The target, a dihydrofolate reductase family protein from Micrococcales: MAALVYVNNMSLDGFIEDPSGAPDFFPVDEEVFASHTELLEGASTFLYGRRLYEAMAVWETDPALAAQSAPMARFAAAWQAADKIVCSRTLTTVPTVRTRIEPCFDPAAVRELKAMADGPIIIGGADLAAQALDAGLVDECLLYIVPVH

The starting antibody Fv: VH: EVQLQESGPSLVKPSQTLSLTCSVTGDSVASGHWSWIRKFPGNKLEYMGYISRSGSTKYHPSLKSRISITRDTSKNQYYLQLNSVTTEDTATYYCASSGGDVWGAGTTVTVSS VL: DIVLTQSPATLSVTPGDSVSLSCRASQSVYDDLHWYQQKSHESPRLLIKYATRLQSGIPSRFSGSGSGTDFTLSINSVETEDFGMYFCQQDDGFPLTFGGGTKLEIK

In silico complex, binder last:
Amino acid sequence: MAALVYVNNMSLDGFIEDPSGAPDFFPVDEEVFASHTELLEGASTFLYGRRLYEAMAVWETDPALAAQSAPMARFAAAWQAADKIVCSRTLTTVPTVRTRIEPCFDPAAVRELKAMADGPIIIGGADLAAQALDAGLVDECLLYIVPVH
Amino acid sequence: EVQLQESGPSLVKPSQTLSLTCSVTGDSVASGHWSWIRKFPGNKLEYMGYISRSGSTKYHPSLKSRISITRDTSKNQYYLQLNSVTTEDTATYYCASSGGDVWGAGTTVTVSS
Amino acid sequence: DIVLTQSPATLSVTPGDSVSLSCRASQSVYDDLHWYQQKSHESPRLLIKYATRLQSGIPSRFSGSGSGTDFTLSINSVETEDFGMYFCQQDDGFPLTFGGGTKLEIK
């Protein structure tokens, strides 16, 4: 049964919530960025709410971002390789491959995903994570604290 | 192209059950996320609840004890059942897709003795 | 429940005027705020999704702005077909809620 891992999005949300600020954030700490990349490379599936998904989708939809450095290209490749599930009642289309939209967080469907997945499932977004915690589905919480200017 | 159409009674007596049907064309009811919304006299809109692609439902907390949303994939329809109605349930009832892109024309239901 | 307060309740204008309609949320809904138009005897029509995203088939004179708690629907050069009710609706929290509406009417 695959682990459901909540990544505390204080570091990822700050990293992604403002794409115009993302370049300043990227060069701050190569070791933290590499750690995030390794986490994504090990994962089978990302569970996102709409806002976090759209913030992360630039890693596929903006080739210029990935082209800025080899570490960024590696991160983009890791993100693109995993399956993405976006929980949204109102989103109708997505611009990325390996991505599907589900209207809500469904504990039974997530239990089935955990039983079938070939690697850890990463859940992001505070609202979605709260639902997973309330259902007793979260196996690990990873807290990333990143200094920002 | 997706189309939605409500059907059901226009008059229901207090304490009875209101039952409405939404007929879906141009898409499978099993592949979408479908809602019921009502508009009261005075232009107040209330989101009543939804049925998801997987058949899961979620209801407005104030209606949870008396609302049921179900579907029949063989008829390509989904349904609203509202038990124990009062005159305060008088409204125009709409079925809609979850994204708000497609709405039925609405059906006005009056609850009156 | 997240309360959406629309102002003004009624806006009386002459065709050709430009107008702005306000929607304020009782807590941040980020950009999960949508705008609908409803004319008499019609169902609601989605105009703007996610605060700023104009929907297909909606005239470019409509635009949306704002985030967090304060949102605006703008209509440049109102046309006679634009008169009717306008509602905001949030999808950040359940239950989904609508504002009380703004009536756009001819002066």

The site centered on two target loops, S88 to T92 and P103 to D106, flanked by a strand bearing R100 and E102 and a helix bearing R50, R51 and E54. At the start, the heavy chain lay mainly against E102 to C104, the light chain covered the helix and T90, and both touched R89. Residues are numbered sequentially along each chain, not by an antibody scheme. However plausible they look, all structures and binding effects here were computed rather than measured.

## Candidate 1

Light-chain D31E with L96F ranked far lower than the starting design. D31 had formed a salt bridge with target R50, and L96 had packed against target R89. The variant could not be placed reliably, so its contacts are unknown. Both side chains grew, which may have crowded the interface, but neither mutation can be blamed individually.

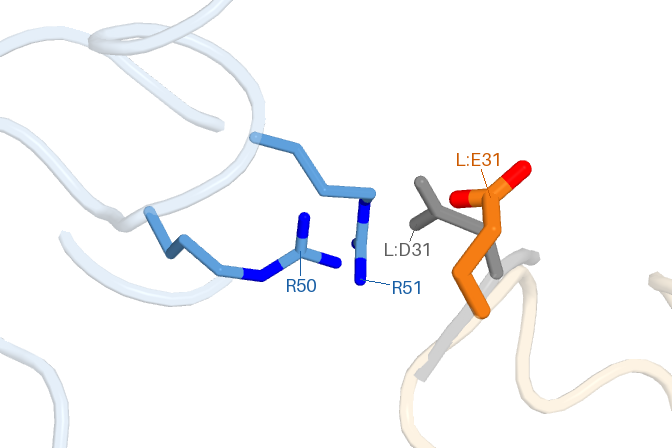
Light-chain D31E near target R50 and R51, with the old side chain gray, the new one orange and target residues blue. These views use one predicted model apiece and draw its polar contacts as dashes; a bond that most other predictions lack is treated as absent in the text.

## Candidate 2

Heavy-chain S54T, S98F and G99N were predicted to strengthen binding. In CDR-H3, S98 and G99 had only grazed the target. Now both backbones hydrogen-bonded to target R89, and the F98 ring packed against R89, P103 and C104. In CDR-H2, T54 and its neighbor S52 gained hydrogen bonds to target D106.

The light chain added bonds to target S88 and R89, while a few heavy-chain contacts lapsed. Filling space between the target loops plausibly helped, though the credit is shared. This became the running best.

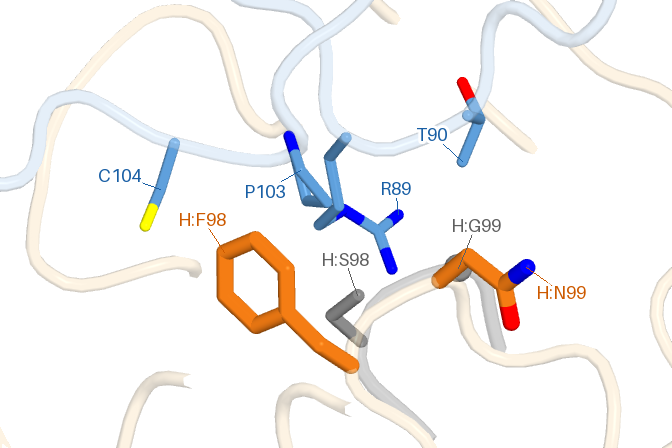
Heavy-chain S98F and G99N near target R89, T90, P103 and C104, with the old binder laid onto the new pose.

## Candidate 3

Light-chain Y30N left the ranking about the same. Asparagine packed against target R51 as tyrosine had, although light-chain D32 and D92 lost salt bridges to that arginine. Neither the ring nor those bridges appeared essential. The mutation was not kept.

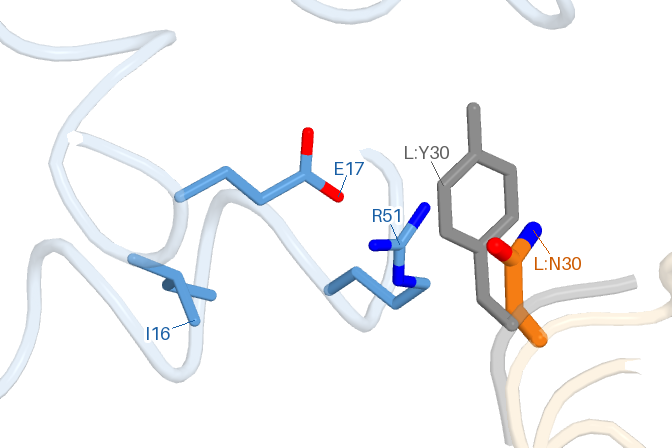
Light-chain Y30N near target I16, E17 and R51.

## Candidate 4

Heavy-chain D101E with light-chain Y50F was computed to be favorable. Phenylalanine preserved the packing on target R50, T90 and L91 but gave up tyrosine's hydrogen bonds to S88, T90 and the L91 backbone. Light-chain H34 gained packing on T90, and heavy-chain E101 just reached target T92, where aspartate had made no lasting contact.

Burying a hydroxyl costs its bonds to water, so the lost interactions may have been worth little, though the two mutations were not separated. Both entered the running best.

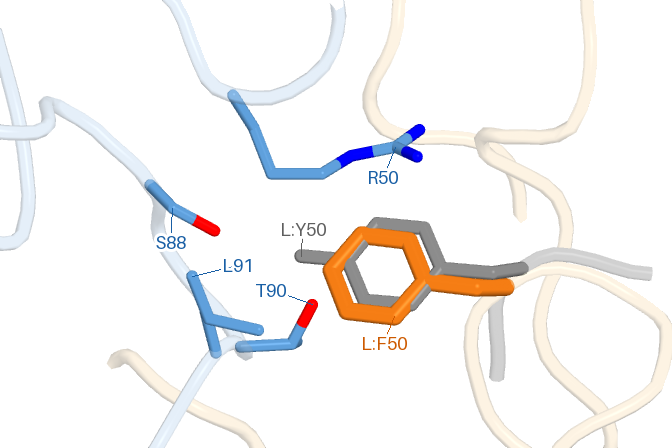
Light-chain Y50F near target R50, S88, T90 and L91.

## Candidate 5

The predicted effect of heavy-chain R53H, F98Q and E101Y was strongly negative. H53 replaced a salt bridge to target E102 with a hydrogen bond, and Y101 made no stable contact. Q98 only brushed target R89 and T92, losing the ring's packing and the backbone bond. Light-chain Q89 and D91 also let go of R89. The weakened hold on that arginine is a likely cause, and the running best stood.

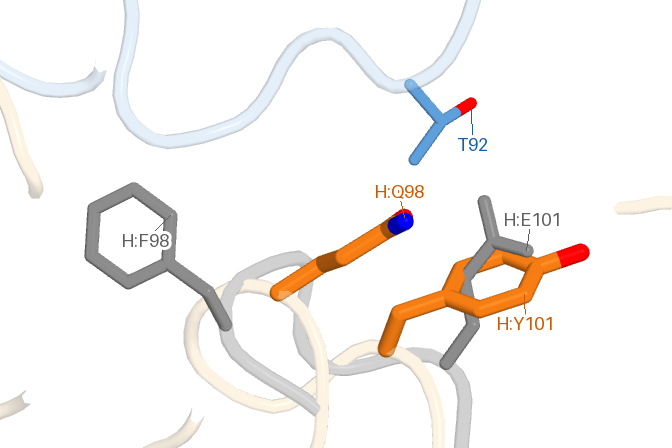
Heavy-chain F98Q and E101Y near target T92, with the old binder laid onto the new pose.

## Candidate 6

On its own, light-chain D32W was predicted to weaken binding sharply and was discarded. Aspartate had formed a salt bridge with target R50, whereas the tryptophan variant yielded no trustworthy pose. Lost charge pairing, excess bulk or both could account for this.

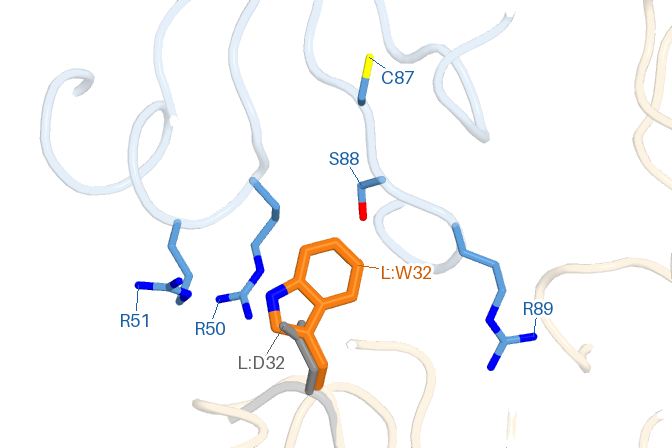
Light-chain D32W near target R50, R51, C87, S88 and R89, with the variant laid onto the earlier design's pose.

## Candidate 7

Light-chain K49L was computed to be roughly neutral. This framework lysine had hydrogen-bonded to target T92 and the T90 backbone, while leucine packed on T90 instead. Heavy-chain N99 gained packing on T90 as light-chain H34 lost it. Nonpolar contact apparently compensated for the polar bonds, and K49 was retained.

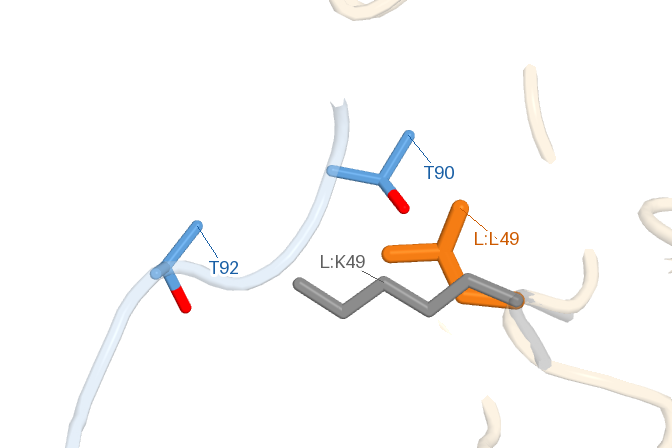
Light-chain K49L near target T90 and T92.

## Candidate 8

Heavy-chain N99G with light-chain F50Y, both reversions, ranked far below the running best and was dropped. Tyrosine recovered its hydrogen bonds to target S88, T90 and L91, and glycine skimmed R89 and T90 much as asparagine had. The contacts do not explain the fall. Glycine may have loosened CDR-H3, or the hydroxyl may have been costly to bury. Either way, extra hydrogen bonds did not guarantee a better prediction.

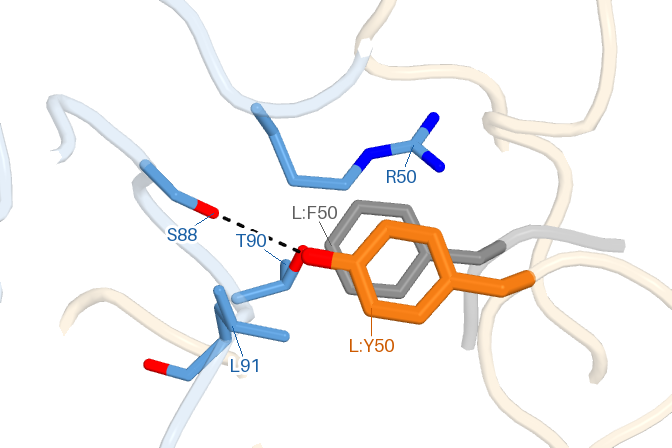
Light-chain F50Y near target R50, S88, T90 and L91.

## Candidate 9

Heavy-chain Y50F with light-chain R53F was computed to be unfavorable. Heavy-chain position 50 packed on target C104 with either ring. Light-chain R53 had paired with target E54 while sitting close to the like-charged R50, and phenylalanine made no steady contact. The cost could lie in the lost bridge, an unused nonpolar ring or the missing heavy-chain hydroxyl. Neither mutation was kept.

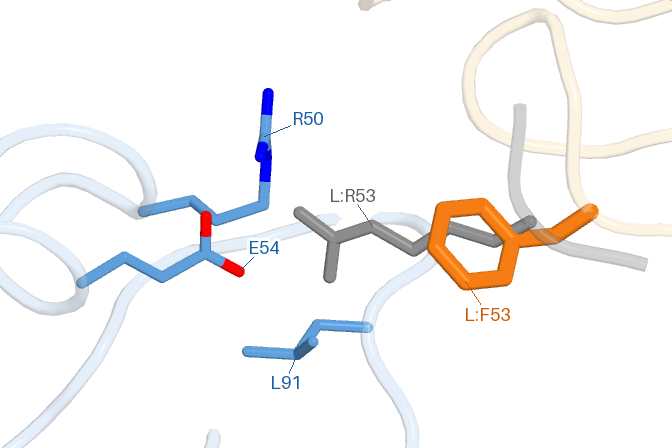
Light-chain R53F near target R50, E54 and L91.

## Candidate 10

Heavy-chain N99S and light-chain K49Q together ranked lower, leaving the running best in place. S99 gained a backbone hydrogen bond to target R89. Q49, however, lost lysine's bonds to T90 and T92 and hardly reached T90, while light-chain H34 lost its packing there. Unlike leucine, glutamine offered little in exchange, which may explain the decline, although serine could have contributed.

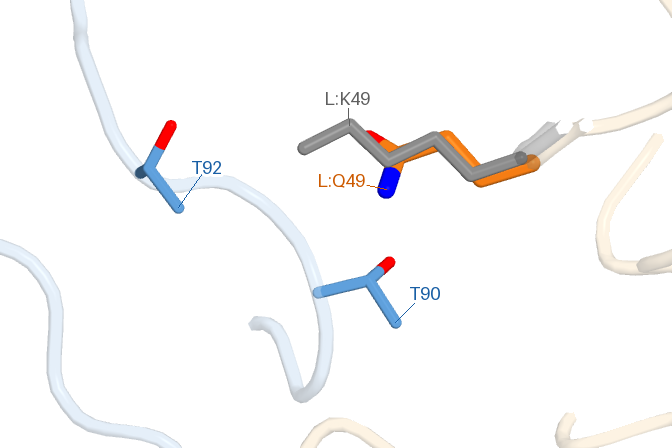
Light-chain K49Q near target T90 and T92.

## Candidate 11

Heavy-chain T54Y and F98E, with light-chain K49G, were predicted to weaken binding. Y54 packed on target D106 and A109 but lost threonine's hydrogen bond, and G49 lost touch with the target. E98 kept its hold on target R89 and added a salt bridge, yet no longer covered P103 and C104. The new charge pair and a light-chain D91 bond to T90 apparently could not repay the combined losses, and the set was rejected.

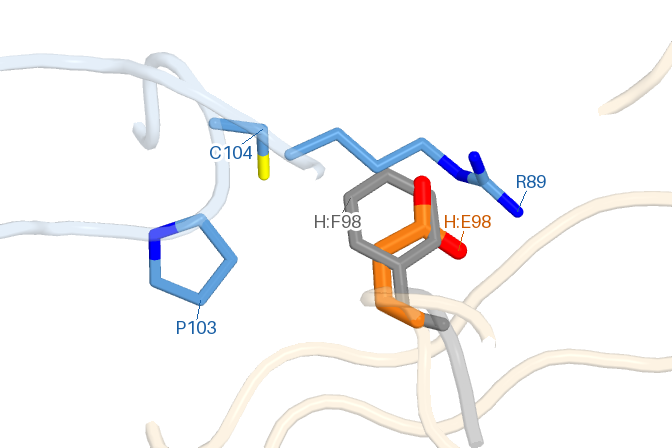
Heavy-chain F98E near target R89, P103 and C104.

## Candidate 12

For heavy-chain F98Y with light-chain Y30D and L96S, the predicted effect was negative. Y98 reproduced phenylalanine's contacts, D30 added a salt bridge to target R51, and the heavy-chain N99 backbone bonded to target R89. S96, though, lost leucine's packing on R89. That is the most visible explanation, although a cost from the Y98 hydroxyl or from D30 cannot be excluded. None was carried forward.

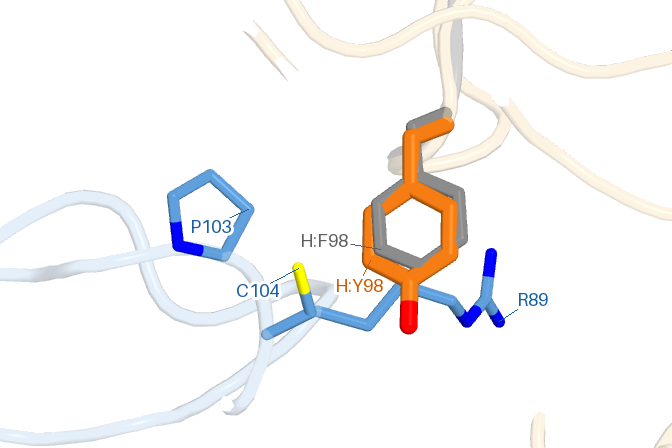
Heavy-chain F98Y near target R89, P103 and C104.

## Candidate 13

Light-chain D31I with D32E was computed to be highly unfavorable, so both aspartates stayed. Each had formed a salt bridge with target R50. I31 merely packed against it, while E32 kept a bridge through a longer side chain. Together with candidates 1 and 6, this suggests that R50 was best served by two short acidic residues, though position 31 was never changed alone.

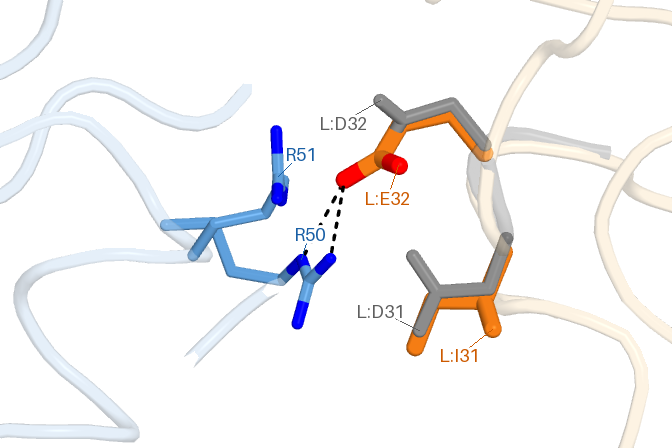
Light-chain D31I and D32E near target R50 and R51.

## Candidate 14

Light-chain R53T made no appreciable difference to predicted binding and was not adopted. Threonine had no stable target contact, so the salt bridge to E54 and the likely repulsion from R50 vanished together, perhaps canceling out. Heavy-chain K58 also gained a hydrogen bond to target Q131. The lost bridge alone therefore seems an unlikely explanation for candidate 9.

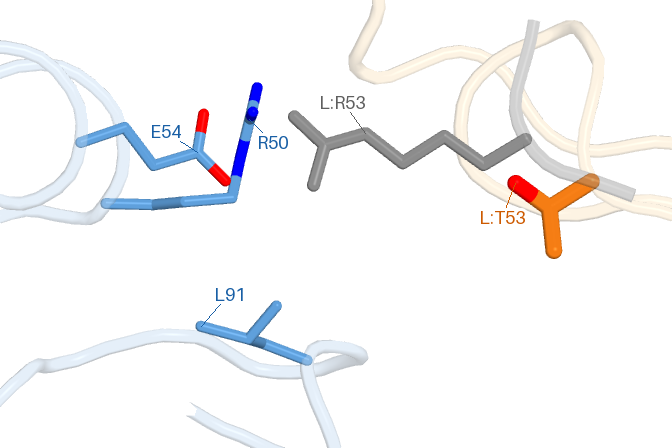
Light-chain R53T near target R50, E54 and L91.

## Candidate 15

Light-chain H34Y ranked higher and became the running best. Histidine had packed on target T90. Tyrosine kept that contact and added a hydrogen bond, and heavy-chain N99 also packed against T90. As the only mutation, it earned the credit, probably because its longer reach gave the threonine both a snug surface and a polar partner.

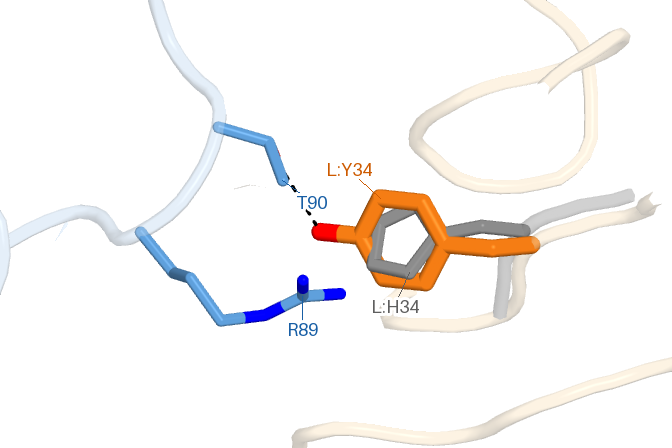
Light-chain H34Y near target R89 and T90.

## What the predictions favor

The best design overall carried heavy-chain S54T, S98F, G99N and D101E with light-chain Y50F and H34Y. It ranked far above the start, and its interface was modeled with confidence.

Its sequence: VH: EVQLQESGPSLVKPSQTLSLTCSVTGDSVASGHWSWIRKFPGNKLEYMGYISRTGSTKYHPSLKSRISITRDTSKNQYYLQLNSVTTEDTATYYCASFNGEVWGAGTTVTVSS VL: DIVLTQSPATLSVTPGDSVSLSCRASQSVYDDLYWYQQKSHESPRLLIKFATRLQSGIPSRFSGSGSGTDFTLSINSVETEDFGMYFCQQDDGFPLTFGGGTKLEIK

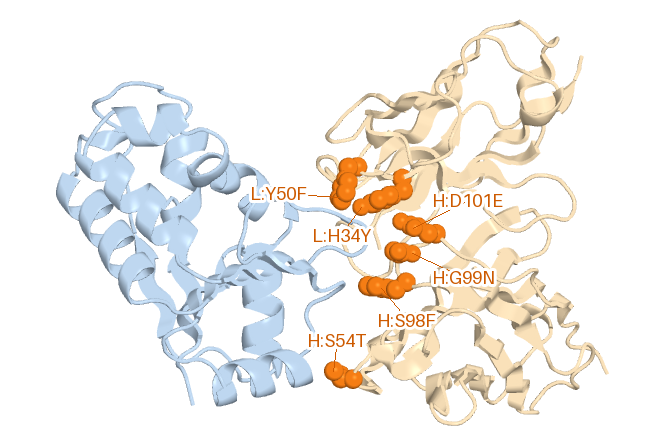
The whole final complex, with the target pale blue, the binder pale orange and side chains that differ from the start as orange spheres.

The predictions favor a binder that encloses target R89 and T90. For R89, that means a phenylalanine at heavy-chain 98 that also covers P103 and C104, supported by light-chain L96 for packing, Q89 for a hydrogen bond and D91 for charge. For T90, they favor light-chain Y34 and F50 with heavy-chain N99, plus a light-chain 49 that either bonds like lysine or packs like leucine.

On the flanks, the models pair target R50 with short acids at light-chain 31 and 32, D106 with small hydroxyl side chains at heavy-chain 52, 54 and 56, and E102 with heavy-chain R53. Light-chain 30 and 53 each tolerated a smaller polar residue.

The clearest thing to avoid is tryptophan at light-chain 32. Combined mutations also argue, less directly, against altering light-chain D31 or L96, losing the ring at heavy-chain 98, or restoring heavy-chain G99 and light-chain Y50 together. Added salt bridges and hydrogen bonds did not rescue predicted binding in candidates that gave up packing around the two target loops.